# Mutating a nanobody against a Eubacteriales DUF3848 protein

The starting design is a nanobody (VHH) that sits on a mostly helical surface of a DUF3848 domain-containing protein from Eubacteriales.

Target sequence: MTNEEMMRQLYERMAAEQQKYKAWLLEQPPNVILDNACKYTVREDIVMEMEVLKLTDAQAAALLRSRTPLADVYRAWEQAETHHMDDVRDVIEARADTVIQAEKEKGQREER

Starting design: EVQLVESGGGLVQAGGSLRLSCVASGIDISNDYMAWYRQPPGNERDWVATIGGGGTFYADSVKGRFTVSRDNAKNTLYLQMNSLEPEDTATYYCWDADNVIWGQGTLVTVSS

The predicted pose of the binder on its target:
């Protein structure tokens, strides 16, 4: 099996997994849907990245050994060290600093 | 090998009770969203109940009659079915939403 064939098969398997997960989720009460929204979005992102990601033959073959490669990757993502809360903090601080600087510039113009 | 294996199905008279079990192997279901589905003869698979996020959720047709629960020490999901009606006749399936896997099913027949 060529790398291109393995990558296509891997993408199709992950997309089918996501469709099954989505179908279950859509049958749930709204609060369950909301509780799983982040997970749904991350799984969508993994499938999307598979359209452009380049894996070696060994990597593609390793993931294809699983019937549920999307669940496997999501589990690894869930356990991985992330920078999400660092980014949230940085954006909050940056927005505050933007507002502070804008107020200083208004005050300087008005004093003249 | 990752598996969900249902058991406890059988023939029961209307008004009776039955407890289904779903034993997981190869995965730990303690923190997963788990569900029961059923497929009546000649019909599509219908959602029955969900357990996860500290809560339980039920389809309107089974609310008050069925109870989903789990025993984490035994890695097992349960469905307690009371006040059974002939319309509850179906193959019952266990579903792990986090791992996106089905069990093989267990047949419940409710006679009038």
């Amino acid at each position: 099996m060529t790398n291109e064939e393995m990558m296509r098969q891997l993408y199709e398997r992950m997309a089918a997994e996501q469709q099954k997960y989505k179908a279950w989720l859509l049958e749930q009460p709204p609060n369950v849907i909301l509780d799983n929204a982040c997970k749904y979005t991350v799984r969508e992102d993994i499938v999307m990245e598979m359209e452009v990601l380049k894996l070696t033959d060994a990597q593609a073959a390793a993931l294809l050994r699983s019937r549920t490669p999307l669940a496997d990757v999501y589990r690894a993502w869930e356990q991985a060290e992330t920078h999400h809360m660092d980014d949230v903090r940085d954006v909050i601080e940056a927005r505050a600093d933007t507002v502070i600087q804008a107020e200083k510039e208004k005050g300087q113009r008005e004093e003249r | 090998e990752v598996q969900l294996v249902e058991s406890g199905g059988g023939l029961v008279q209307a008004g009776g009770s039955l407890r289904l079990s779903c034993v997981a192997s190869g995965i730990d279901i303690s923190n997963d969203y788990m569900a029961w589905y059923r497929q009546p003869p000649g019909n599509e698979r219908d959602w029955v109940a969900t357990i996860g996020g500290g809560g339980t959720f039920y389809a309107d047709s089974v609310k008050g009659r069925f109870t989903v629960s789990r025993d984490n020490a035994k890695n097992t999901l349960y469905l307690q079915m009371n006040s059974l009606e002939p319309e509850d006749t179906a193959t019952y399936y266990c579903w792990d939403a986090d791992n996106v896997i089905w069990g093989q099913g267990t047949l419940v027949t409710v006679s009038s």

Numbering runs sequentially along each chain and follows no antibody scheme. Binder residues Y33, Y37, W95 and A97 gather around target W24. To one side, binder W47, T50 and F57 cover target E27, Q28, P29 and V32. In CDR3, D98 forms a salt bridge with target K39, N99 hydrogen-bonds to target R75, and V100 rests against target E17, K20 and Y21.

All structures and outcomes here are computed predictions, and no affinity is measured. Each variant is compared with its parent, the best design so far.

## Variant 1: F to S at position 57, V to D at position 100

F57 in CDR2 lies against target P29 and V32, while V100 in CDR3 meets target E17, K20 and Y21. With both replaced, predicted binding is about the same, and the parent stays.

S57 still touches target P29 and adds a hydrogen bond to target Q28. D100 forms a salt bridge with target K20 but sits near the like charge of target E17, and binder Y37 loses target E27. These gains and losses may cancel.

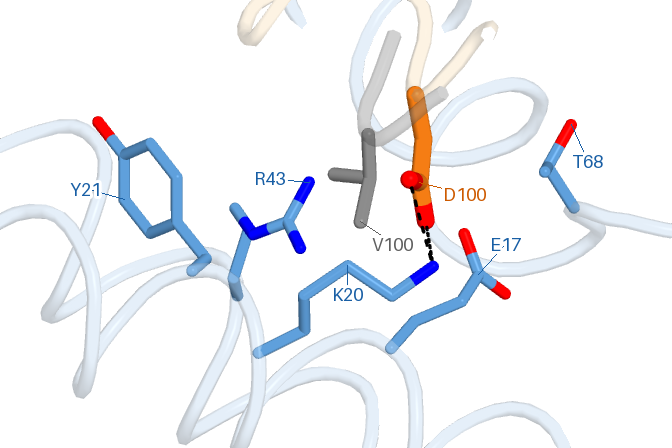
V to D at position 100, with the old side chain in gray, the new one in orange, and target E17, K20, Y21, R43 and T68 in blue. Only one of the repeated predictions is pictured each time, with dashes for its possible hydrogen bonds; a bond that most other predictions lack is treated as absent in the text.

## Variant 2: Y to H at position 33, I to M at position 101

Y33 in CDR1 contacts target W24, V32 and N36, whereas I101 in CDR3 only grazes target R67 and T68. This variant is a poorer predicted binder and is dropped.

H33 keeps target W24 and hydrogen-bonds to target N36, but no longer reaches V32. M101 remains peripheral. Packing on target E27 and K20 also thins. The smaller, more polar ring is a plausible cause, though the two mutations are not separated.

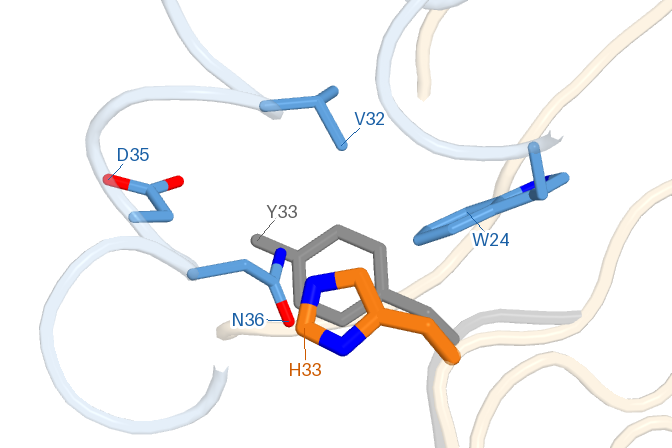
Y to H at position 33, beside target W24, V32, D35 and N36.

## Variant 3: Y to W at position 33, F to D at position 57

In the parent, Y33 touches target W24, V32 and N36, and F57 covers target P29 and V32. The pair of mutations gives a better predicted binder, which becomes the parent.

W33 keeps the tyrosine's partners and extends to target D35. D57 touches only target P29, and binder W47 trades its contact with target E27 for a hydrogen bond to Q28. The broad indole ring probably covers this patch more fully, but this variant alone cannot assign the credit.

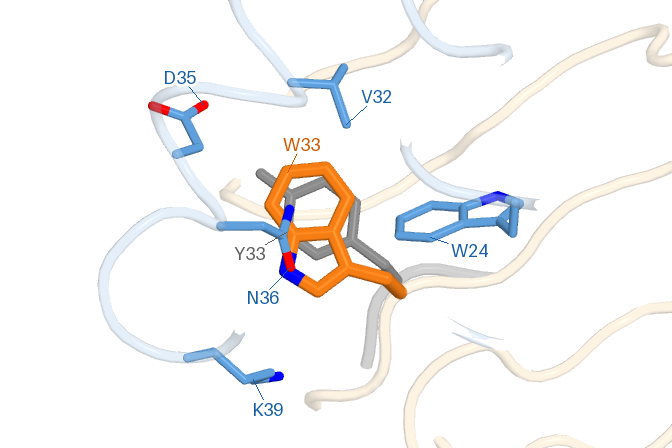
Y to W at position 33, with target W24, V32, D35, N36 and K39.

## Variant 4: S to A at position 30, D to F at position 57

S30 in CDR1 has no stable contact with the target. D57, which touches target P29, returns to its original phenylalanine. The result is a comparable predicted binder, so the parent is kept.

A30 makes no lasting contact either, and F57 regains target V32 to no evident benefit. Since undoing the mutation at 57 changes little, W33 is the likely source of the gain in variant 3.

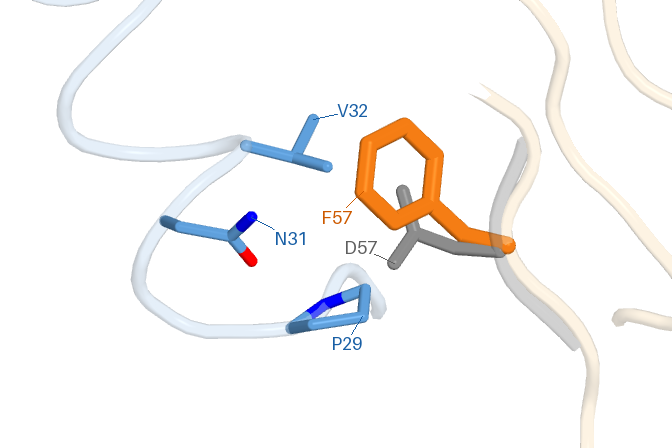
D to F at position 57, near target P29, N31 and V32.

## Variant 5: W to F at position 33, D to Y at position 98

W33 spans target W24, V32, D35 and N36, and D98 in CDR3 pairs with target K39. Changing both yields a far poorer predicted binder.

The nanobody cannot be placed reliably on the target, so there are no new contacts to read. A smaller ring at 33 and the missing charge at 98 could each contribute.

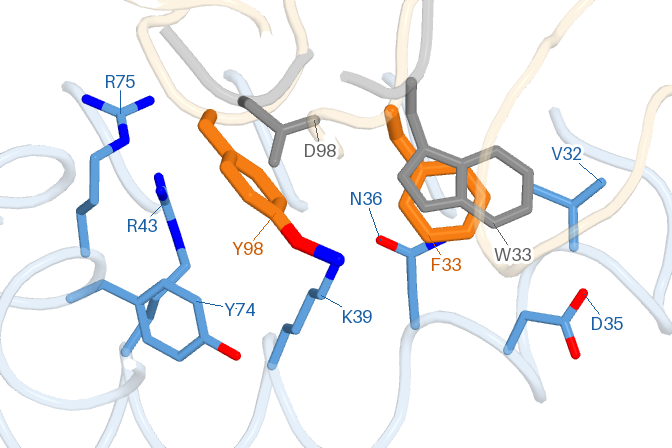
D to Y at position 98 and W to F at position 33, among target residues including V32, N36, K39 and R43.

## Variant 6: V to T at position 100

In the current parent, V100 touches only target K20. With threonine here the design is a better predicted binder, and it goes forward as the parent.

T100 lies against target K20 and Y21, and binder D98 gains a backbone hydrogen bond with target R43. Threonine keeps valine's branched shape but swaps a methyl for a hydroxyl. That may suit a site lined with charges, without the repulsion from target E17 that aspartate risks.

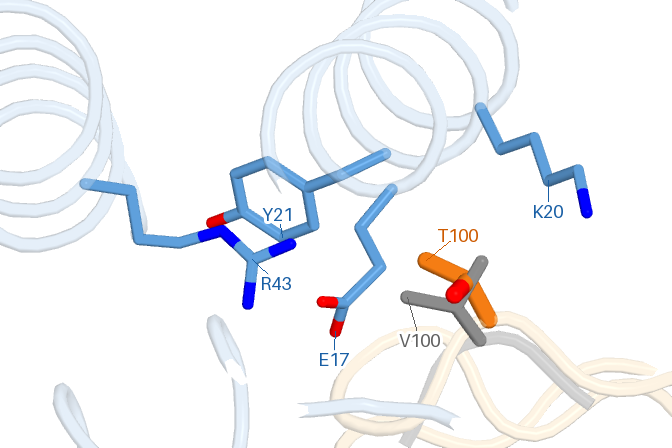
V to T at position 100, with target E17, K20, Y21 and R43.

## Variant 7: W to P at position 33

This mutation removes the indole that lies across target W24, V32, D35 and N36. The variant is a far poorer predicted binder.

P33 reaches only target W24. Binder D32 finds a salt bridge with target R75, but framework residues Y37 and W47 lose their packing on target E27 and Q28. Proline is probably too small for the patch, and it may also distort the backbone.

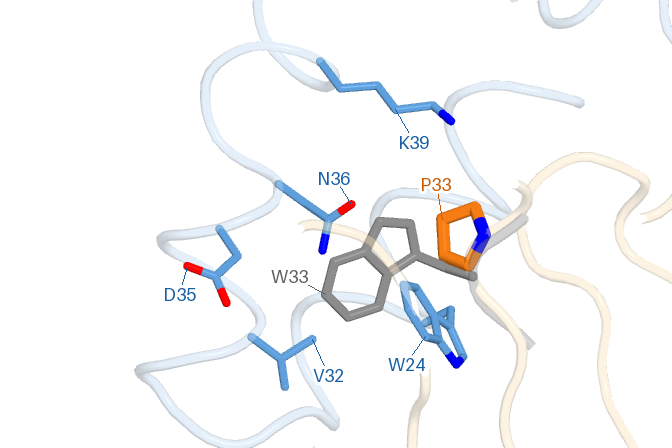
W to P at position 33, facing target W24, V32, D35, N36 and K39.

## Variant 8: D to W at position 98, N to D at position 99

D98 holds the salt bridge to target K39 and the backbone hydrogen bond with target R43. Its neighbor N99 hydrogen-bonds to target R75. A much poorer predicted binder results from replacing them.

No trustworthy arrangement of the complex emerges. An aspartate at 99 could in principle pair with target R75, but any such benefit may be outweighed by putting a bulky, uncharged ring at 98.

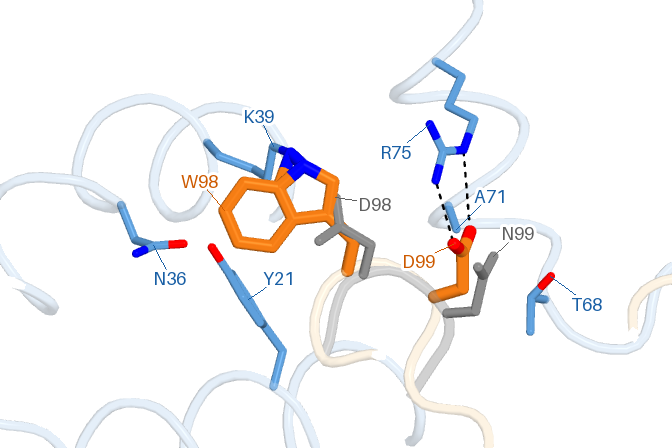
D to W at position 98 and N to D at position 99, with target residues including N36, K39, A71 and R75.

## Variant 9: D to S at position 98

Here D98, the partner of target K39 and R43, changes alone. The serine variant is a far poorer predicted binder than its parent.

S98 keeps the backbone bond with target R43, but offers target K39 only a hydrogen bond in place of the salt bridge. Binder Y37 also loses target W24 and E27. This single mutation suggests that position 98 needs a negative charge, and that polarity alone is not enough.

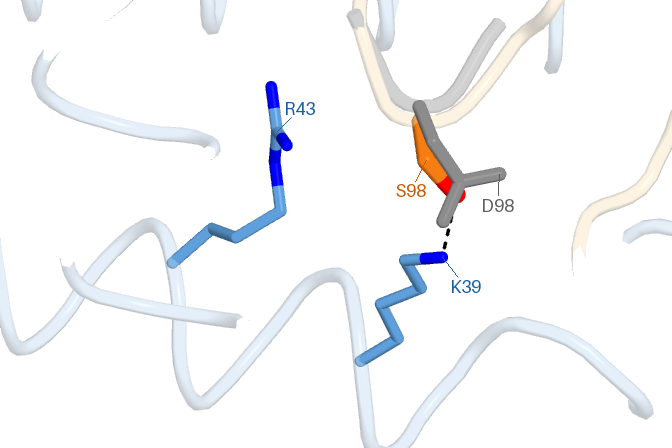
D to S at position 98, next to target K39 and R43.

## Variant 10: W to I at position 33

A branched aliphatic side chain replaces the ring that covers target W24, V32, D35 and N36. Predicted binding is much poorer.

I33 touches target Y21, W24 and N36 but misses V32 and D35. Binder N31 and D32 pick up contacts with target K39, E78 and R75, while binder Y37 loses its packing on target W24 and its hydrogen bond to target E27. Hydrophobicity alone seems not to replace a wide, flat ring.

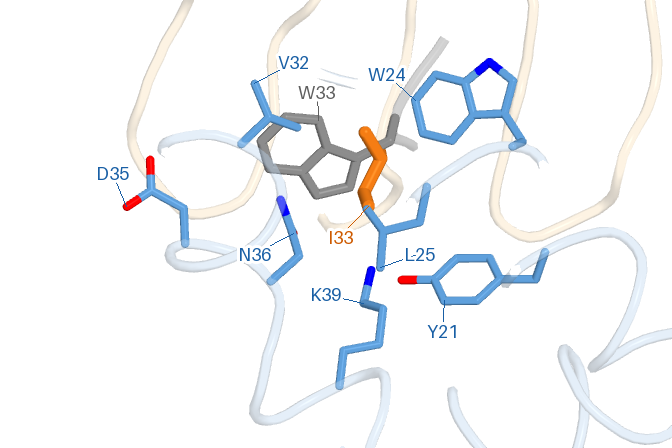
W to I at position 33, among target residues including Y21, W24, V32, D35 and N36.

## Variant 11: D to T at position 28, W to F at position 33

D28 in CDR1 makes no persistent target contact, while W33 rests on target W24, V32, D35 and N36. Together the mutations make a far poorer predicted binder.

The modelled complex is too uncertain for its contacts to explain this. Losing tryptophan is the likelier cause, although D28 could help shape the loop.

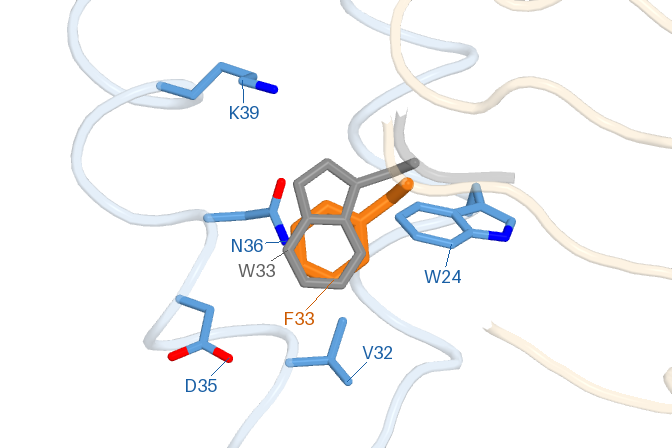
W to F at position 33, with target W24, V32, D35, N36 and K39.

## Variant 12: W to F at position 33, D to G at position 98

The parent uses W33 against target W24, V32, D35 and N36, and D98 against target K39 and R43. This design is a far poorer predicted binder.

F33 touches the same target residues as tryptophan. G98 retains the backbone bond with target R43 but has no side chain for K39, and binder Y37 comes away from target W24 and E27. The resemblance to variant 9 suggests that the lost charge could suffice, leaving the cost of F33 unresolved.

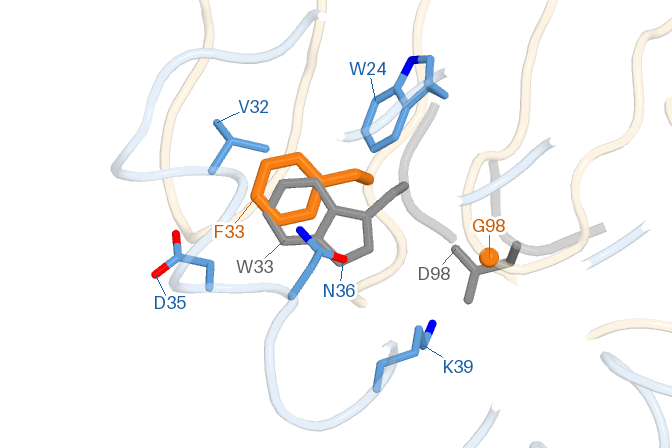
W to F at position 33 and D to G at position 98, with target W24, V32, D35, N36 and K39.

## Variant 13: W to R at position 33

Arginine takes the place of the tryptophan lying on target W24, V32, D35 and N36. The outcome is a much poorer predicted binder.

There is no dependable placement to inspect. Although target D35 offers an opposite charge, a flexible cation probably cannot reproduce the ring's packing, and nearby target K39 may repel it.

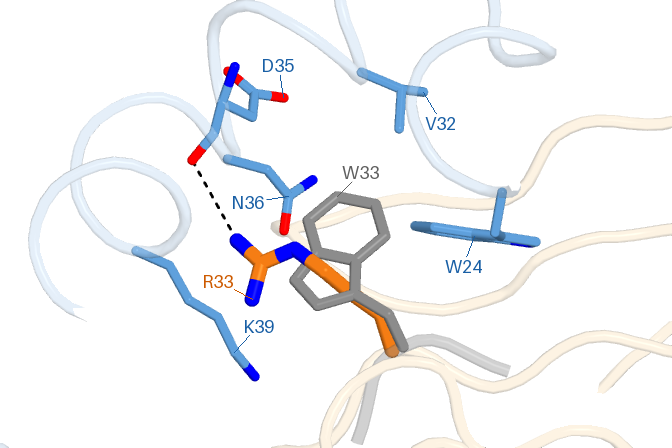
W to R at position 33, near target W24, V32, D35, N36 and K39.

## Variant 14: T to I at position 50

T50 in CDR2 hydrogen-bonds to target Q28. Isoleucine makes the design a poorer predicted binder, and the parent stays.

I50 leans on target W24 but lacks the hydroxyl for Q28. Binder Y37 exchanges its packing on target W24 for a hydrogen bond and loses target E27. The added nonpolar contact apparently does not repay these losses.

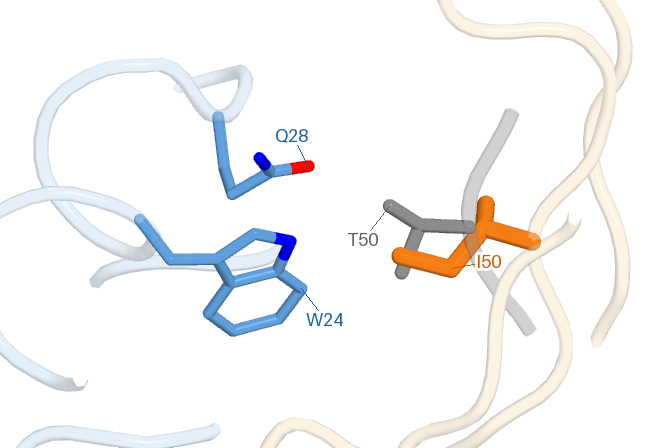
T to I at position 50, beside target W24 and Q28.

## Variant 15: A to Y at position 35, N to I at position 99

A35 in CDR1 just brushes target W24, and N99 in CDR3 hydrogen-bonds to target R75. Against the parent, this variant is a far poorer predicted binder.

Its position on the target is uncertain. Tyrosine may crowd the residues around target W24, and an isoleucine side chain cannot hydrogen-bond to target R75, but neither effect is tested alone.

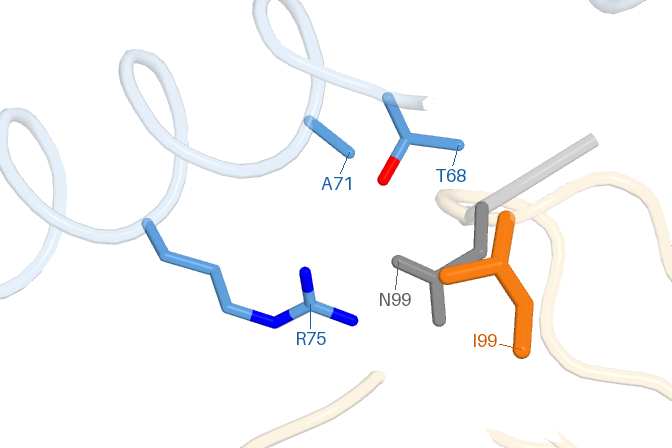
N to I at position 99, with target T68, A71 and R75.

## Variant 16: D to Y at position 57

In this parent, D57 touches target P29 and V32 and hydrogen-bonds to target N31. Predicted binding is essentially unchanged with tyrosine, so D57 remains.

Y57 keeps the packing and gives up the hydrogen bond. Along with the serine and phenylalanine variants, this suggests a position that tolerates quite different side chains.

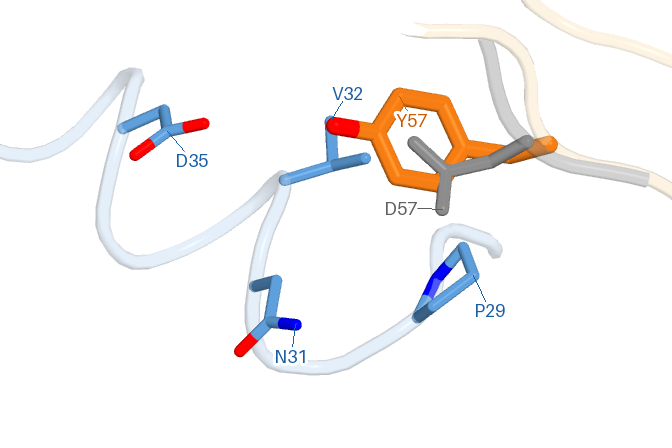
D to Y at position 57, near target P29, N31, V32 and D35.

## The final design

The best design overall is variant 6, which carries Y to W at position 33, F to D at position 57 and V to T at position 100. It is a far better predicted binder than the starting design, and its interface is modelled with confidence.

Final sequence: EVQLVESGGGLVQAGGSLRLSCVASGIDISNDWMAWYRQPPGNERDWVATIGGGGTDYADSVKGRFTVSRDNAKNTLYLQMNSLEPEDTATYYCWDADNTIWGQGTLVTVSS

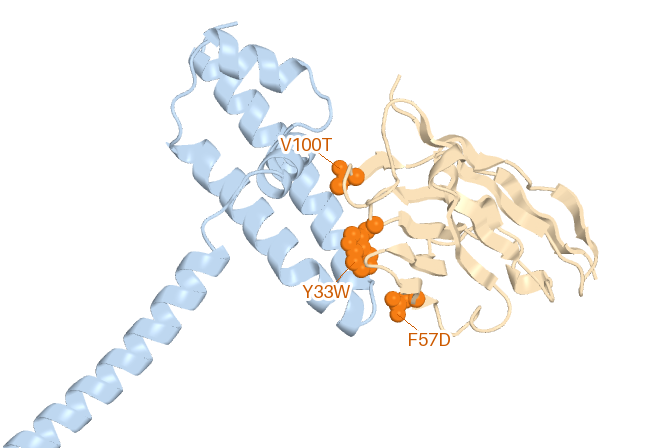
The whole final complex, with the target in pale blue, the binder in pale orange, and side chains that differ from the start as orange spheres.

## What this target wants from a binder

The predictions favor a large aromatic side chain at binder position 33, with tryptophan the best tried, covering target W24, V32, D35 and N36. They also favor aspartate at 98 opposite target K39. Small, polar threonine is preferred at 100, against target K20 and Y21, and at 50, where it hydrogen-bonds to target Q28. Position 57 appears permissive.

Binder Y37, W95 and A97 complete the packing around target W24, while binder W47 and N99 hydrogen-bond to target Q28 and R75, respectively. None of these is mutated alone, so their importance is inferred from the modelled contacts.

The predictions argue against proline, isoleucine or arginine at 33, a neutral residue at 98, and isoleucine at 50. New contacts elsewhere do not make up for losing the broad ring at 33 or the charge at 98 in any variant tried.